# A nanobody against an Mrr domain-containing protein

The surface covered by this nanobody joined a helical face to a neighbouring strand and nearby loops. It belonged to a type IV restriction endonuclease Mrr domain-containing protein from Spirosomataceae, possibly represented here by a single domain. All structures and outcomes below were computer predictions, untested by experiment.

Target sequence: MDKTKHIEKTIAWAQKNGFDNIKADIEGYDQPFAYERAADQQKFTPDVTGVSYSKKCFFEVTLKALDSQNSITKLTLLNELAKIKNSRLYLMAPTGNLKYAKEILETASLTNAEVVRI

Starting nanobody: QVQLVESGGGLVQAGGSLRLSCAASESLDNLLLMGWFRQAPGPEREFVATILPGFNVTYYRNSVKGRFTISRDNAKNTVYLQMNNMKPEDTAVYYCAARRFTNPGSKGGYAYWGQGTQVTVSS

Here is the predicted structure of the unmutated complex.
């Protein structure tokens, strides 16, 4: 499933909501820092990052159709990074994915995250 | 069940160095987080440093940044805390803590703790 349109909406939302230094995992933007898992070299690149009040925040397009152990691992990783940095993870939920995003927030215990409809 | 064993504590003079070790009973690849906390006289353990050992990503409490370094040795299933330029305010019992990777339904935070190792910094 292609996240490109949802990432573009996420960038627009972040800009409108006062985030700067936007990086995004799509063509035409500076790429966010990729986190590599040592065991298998799996890379986890945030969909979008942006800075607000000098704090780097993470934005993840959250799609039920892409639910997997790796997607849950990625959300858990970004949530813990946000917790450590006293920042936030935003679960960006396109139409039809709002319930799924709220469920993941609870079941994965993403205490530094919140859901945003896009 | 993850067992964590701290070692390397002791007495050190101000300005000195000490290295703590935390040996885990299983592969660090199974752990999302490992960290060091400390408790001086008083009610609360305070965060010192954390590592996401599968990603080699580290974070530090501001007061130890530049002085302390957390690192890992996956072959020995061990995480280290190198403490340089130590100050009397670093005196505390240091605890190693860990959290496993979670599937859906797991709670956040550290689930496993060592018994602690005393670090005393004299003037």

Residues are numbered sequentially along each chain, not by an antibody scheme. Every substitution was made in the nanobody, and each step was compared with the current lead, initially the starting design.

## Step 1: L32S, F55R, R99N and G108R

L32 in CDR1 rested on target E80, and F55 in CDR2 lay against target Y35, E36, R37, F44 and L77. In CDR3, R99 formed a salt bridge with target E80, while G108 grazed target S109.

Binding with these substitutions was predicted to worsen, and the lead stood. The variant could not be placed reliably. Losing a well-surrounded ring and a charge pair was a plausible cause, although no substitution was isolated.

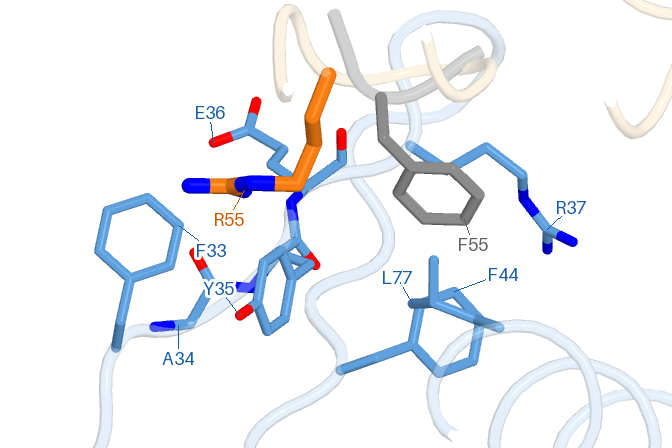
F55R overlaid on the earlier pose near target Y35, R37, F44 and L77, with the old side chain gray, the new one orange and target residues blue. Each close-up shows one of several predicted models, with close polar atoms joined by dashes; the description keeps to bonds found in a majority of the models.

## Step 2: Y59F and T102F

Y59 in CDR2 leaned on target I84, and T102 in CDR3 had no consistent partner.

The computed call on this pair was better, and it became the current lead. F59 contacted target L81, I84 and K85, while F102 reached target Q69. Both substitutions added nonpolar character against the helical face, and either might have helped.

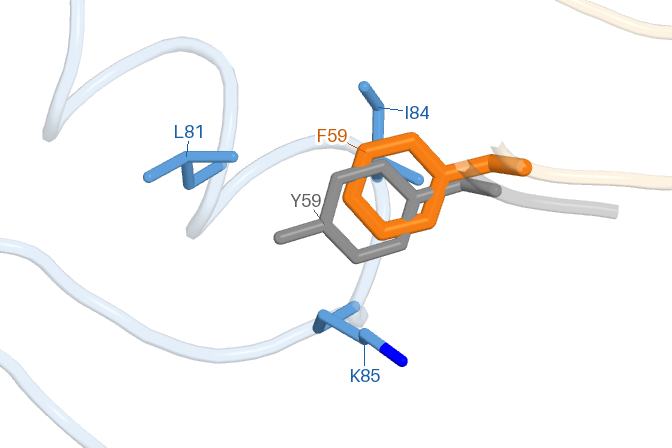
Y59F beside target L81, I84 and K85.

## Step 3: F59L and F101I

F59 covered target L81, I84 and K85, and F101 in CDR3 touched target T73.

Incorporating both was expected to reduce affinity sharply, so neither was kept. No credible pose emerged. The replacements remained hydrophobic, suggesting that ring size or shape mattered in at least one position.

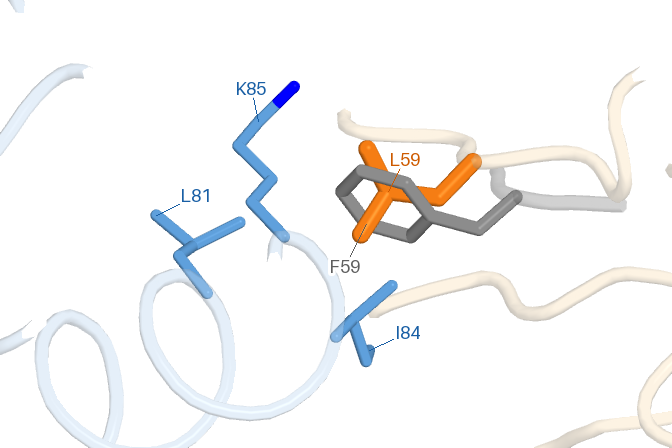
F59L with target L81, I84 and K85.

## Step 4: F102H

F102 lay against target Q69.

F102H left predicted binding about the same, and phenylalanine stayed. The histidine hydrogen-bonded to Q69, apparently a fair exchange for nonpolar packing beside a polar amide.

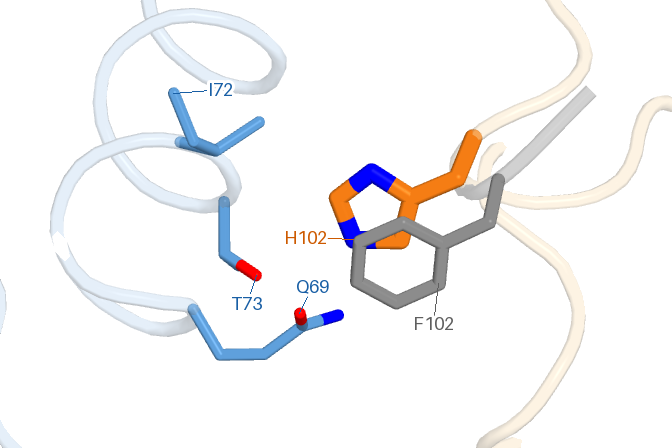
F102H near target Q69, I72 and T73.

## Step 5: F59V

F59 spanned the patch formed by target L81, I84 and K85.

Binding with F59V was predicted to weaken, and the lead was retained. Valine kept I84 and K85 but lost L81, probably for lack of reach. Binder L52 picked up L81 and binder V57 settled on target Y35, evidently without making up the difference.

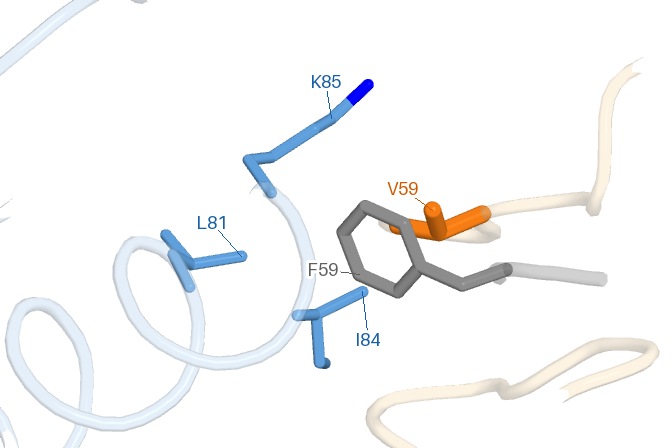
F59V alongside target L81, I84 and K85.

## Step 6: T50V, V57P, F101W and G105E

In CDR2, T50 brushed target I84, and V57 brushed target Y35 and L81. In CDR3, F101 rested on target T73, while G105 had no regular contact.

The predicted verdict was better, and all four entered the current lead. P57 sat against Y35 and L81, and W101 extended across target T73, T76 and L77; V50 and E105 had no steady partners. The broad indole and compact proline ring may have filled the interface more fully, but their contributions were not separated.

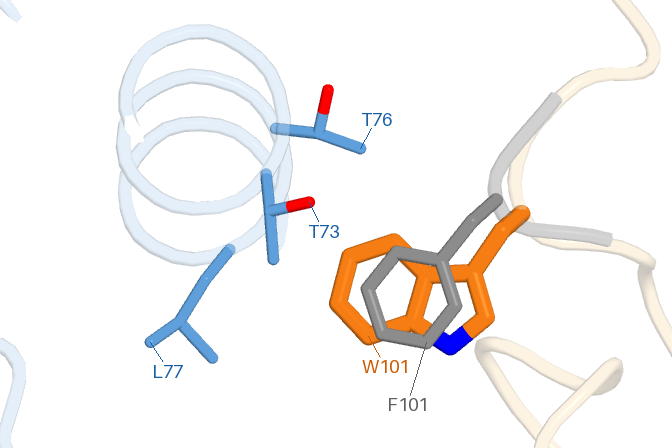
F101W with target T73, T76 and L77.

## Step 7: G108D

The backbone of G108 now formed a hydrogen bond with target K83.

Incorporating G108D was predicted to lower affinity, so glycine remained. Aspartate lost that bond and found no lasting partner. Binder F59 also lost target K85, and binder W101 lost target T76 and L77, despite new packing by binder L32, F47 and R99. A side chain here may have disturbed a loop conformation that glycine allowed.

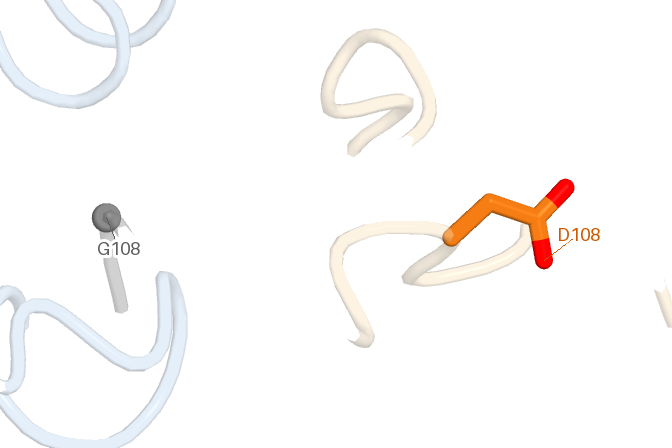
G108D with the old binder overlaid on the new pose and no target residue close enough to draw.

## Step 8: F59Y, R99K, F102I and G108L

F59 contacted target L81, I84 and K85, F102 touched target Q69, and G108 bonded to target K83. R99 paired with target E80 while lying near the like-charged K83.

Together, the substitutions made modelled binding much weaker and were discarded. The complex had no dependable pose, and no single cause could be assigned. Lysine preserved the charge at position 99, though not arginine's hydrogen-bonding geometry.

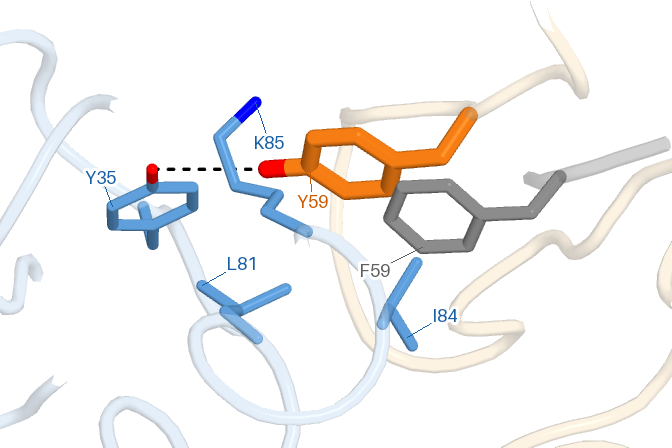
F59Y near target Y35, L81, I84 and K85.

## Step 9: L33H and P104Y

L33 in CDR1 rested against target E80, and P104 in CDR3 skimmed target S109.

Binding with this pair was predicted to deteriorate greatly, leaving the lead unchanged. No convincing placement was found. Histidine may have spoiled the packing at E80, or removing proline may have loosened CDR3.

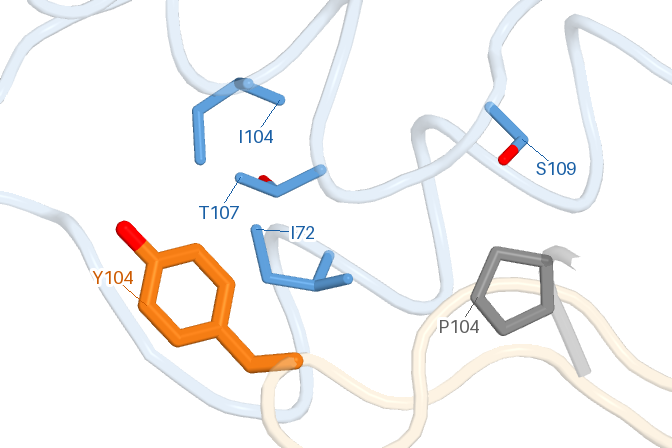
P104Y overlaid on the earlier pose near target I72, I104, T107 and S109.

## Step 10: G54P

G54 in CDR2 made a backbone-to-backbone hydrogen bond with target A38.

The computed call on G54P was far worse, and glycine was kept. The variant lacked a trustworthy pose. Proline has no amide hydrogen and restricts backbone angles, so it probably could not preserve this close approach of the two main chains.

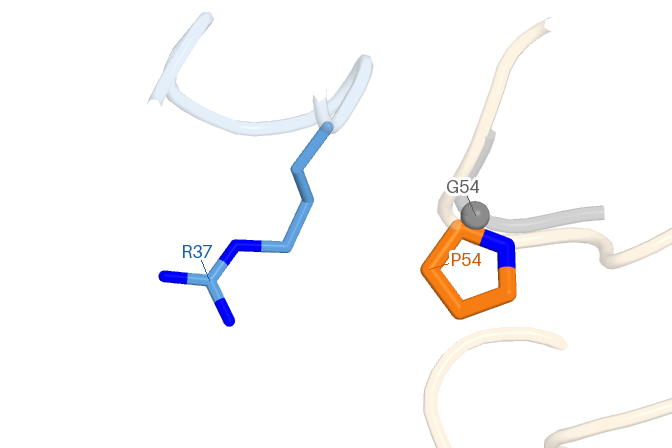
G54P next to target R37.

## Step 11: F59Y

F59 lay over target L81, I84 and K85.

Restoring the original tyrosine was expected to reduce affinity, and F59 stayed. Tyrosine touched the same residues, but binder W101 lost target L77. The hydroxyl may have suited this largely nonpolar patch poorly, which suggested that Y59F had contributed in step 2.

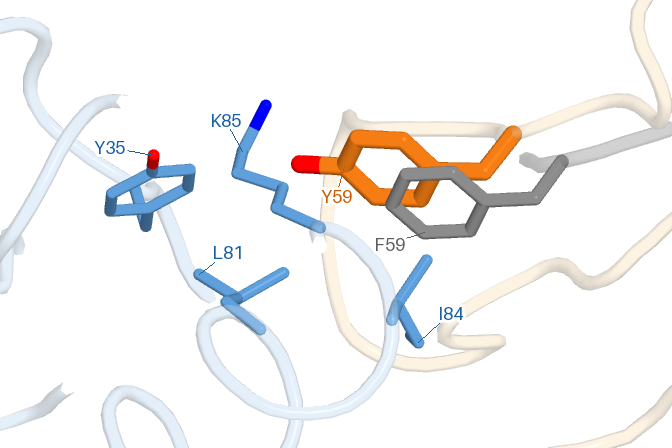
F59Y with target Y35, L81, I84 and K85.

## Step 12: N56G

N56, between F55 and P57 in CDR2, had no stable contact with the target.

N56G made predicted binding much stronger and gave a new current lead. Glycine had no steady contact either, but binder L52 now met target L81. Direct contacts hardly explained so large a change; glycine may have eased the turn that positioned its neighbours.

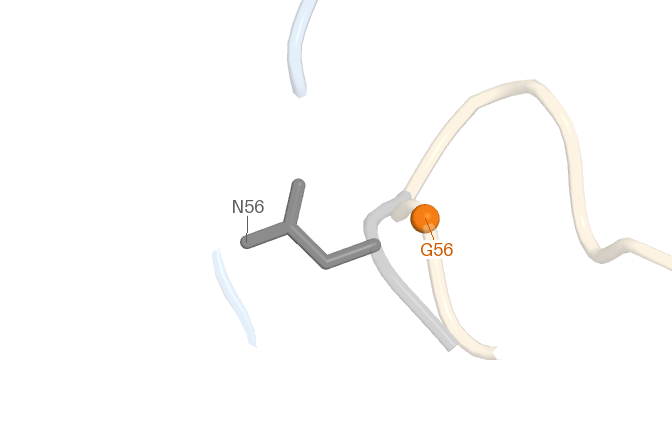
N56G, with no target residue near enough to be shown.

## Step 13: D29R and F59L

D29 in CDR1 lightly touched target A39, while F59 covered target L81, I84 and K85.

Binding with these substitutions was predicted to worsen severely, and both were dropped. R29 pressed on A39, but L59 only grazed I84, and the pose shifted. Binder L32 left target E80, and binder W101 exchanged target T76 for R37. New contacts from binder P57 and K107 did not compensate. Loss of the ring fitted step 5, although the charge reversal could also have been responsible.

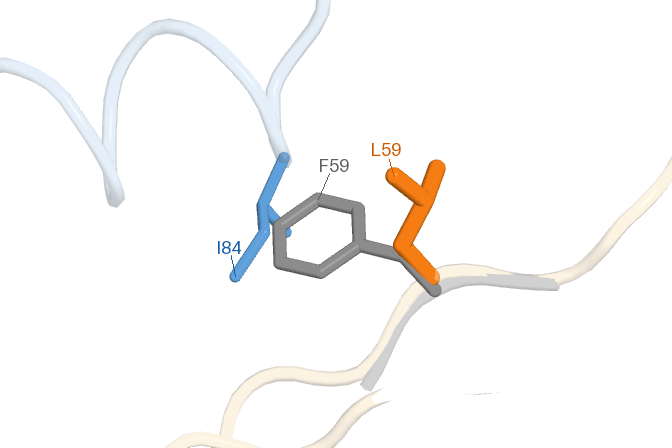
F59L near target I84, with the old binder overlaid on the new pose.

## Step 14: G54R and G108V

G54 and G108 made backbone hydrogen bonds with target A38 and K83, respectively.

The predicted verdict was far worse, and the lead kept both glycines. The pose became uncertain. As in steps 7 and 10, added side chains may have hindered close backbone contact, and R54 would also have brought positive charge near target R37.

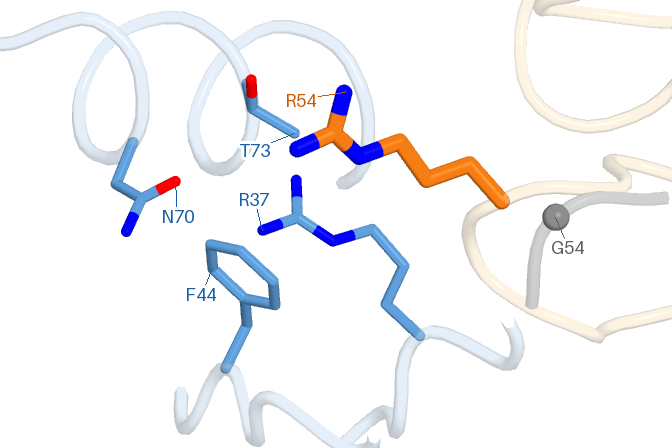
G54R overlaid on the earlier pose near target R37, F44, N70 and T73.

## Step 15: N103T

N103 in CDR3 had no persistent target partner.

Incorporating N103T was predicted to boost affinity, and the variant became the current lead. Threonine also lacked a steady contact, but binder E105 gained a salt bridge with target K83, and binder P57 packed against target L81. The branched side chain may have acted indirectly by reshaping CDR3.

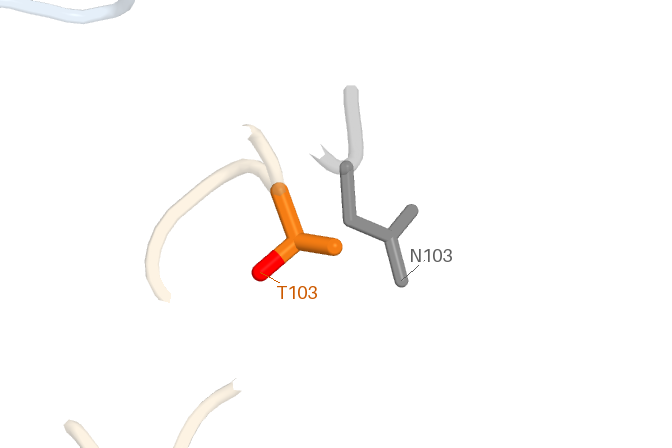
N103T, with no target residue within drawing range.

## The final design

The lead from step 15 was the best overall, with a confidently modelled interface and far better predicted binding than the start. It carried T50V, N56G, V57P, Y59F, F101W, T102F, N103T and G105E.

Final nanobody: QVQLVESGGGLVQAGGSLRLSCAASESLDNLLLMGWFRQAPGPEREFVAVILPGFGPTFYRNSVKGRFTISRDNAKNTVYLQMNNMKPEDTAVYYCAARRWFTPESKGGYAYWGQGTQVTVSS

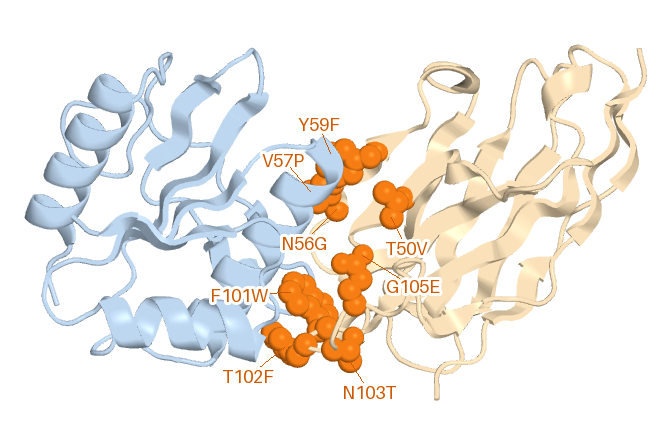
The final complex, with the target pale blue, the binder pale orange and side chains differing from the start as orange spheres.

## What this target wanted from a binder

The predictions favored aromatic rings across the site. Binder F55 covered the target's strand residues Y35, E36, R37 and F44 along with L77, and binder W101 lay on target T73, T76 and L77. Position 59 preferred phenylalanine to valine or tyrosine against target L81, I84 and K85. Position 102 accepted phenylalanine or histidine, with F102 finally resting on target I72 and T73.

Around these rings, the favored design placed L32 and L33 against target E80, and L52 and P57 against target L81. Binder R99 and E105 complemented the charges of target E80 and K83. Several of these residues changed only in groups, or never, so their individual importance remained uncertain.

The predictions also favored glycine at binder positions 54, 56 and 108 and threonine at 103, probably for reasons of loop shape. They argued against adding side chains at 54 or 108, shrinking or hydroxylating the ring at 59, and replacing several interface residues at once with ones that gave up a ring or salt bridge.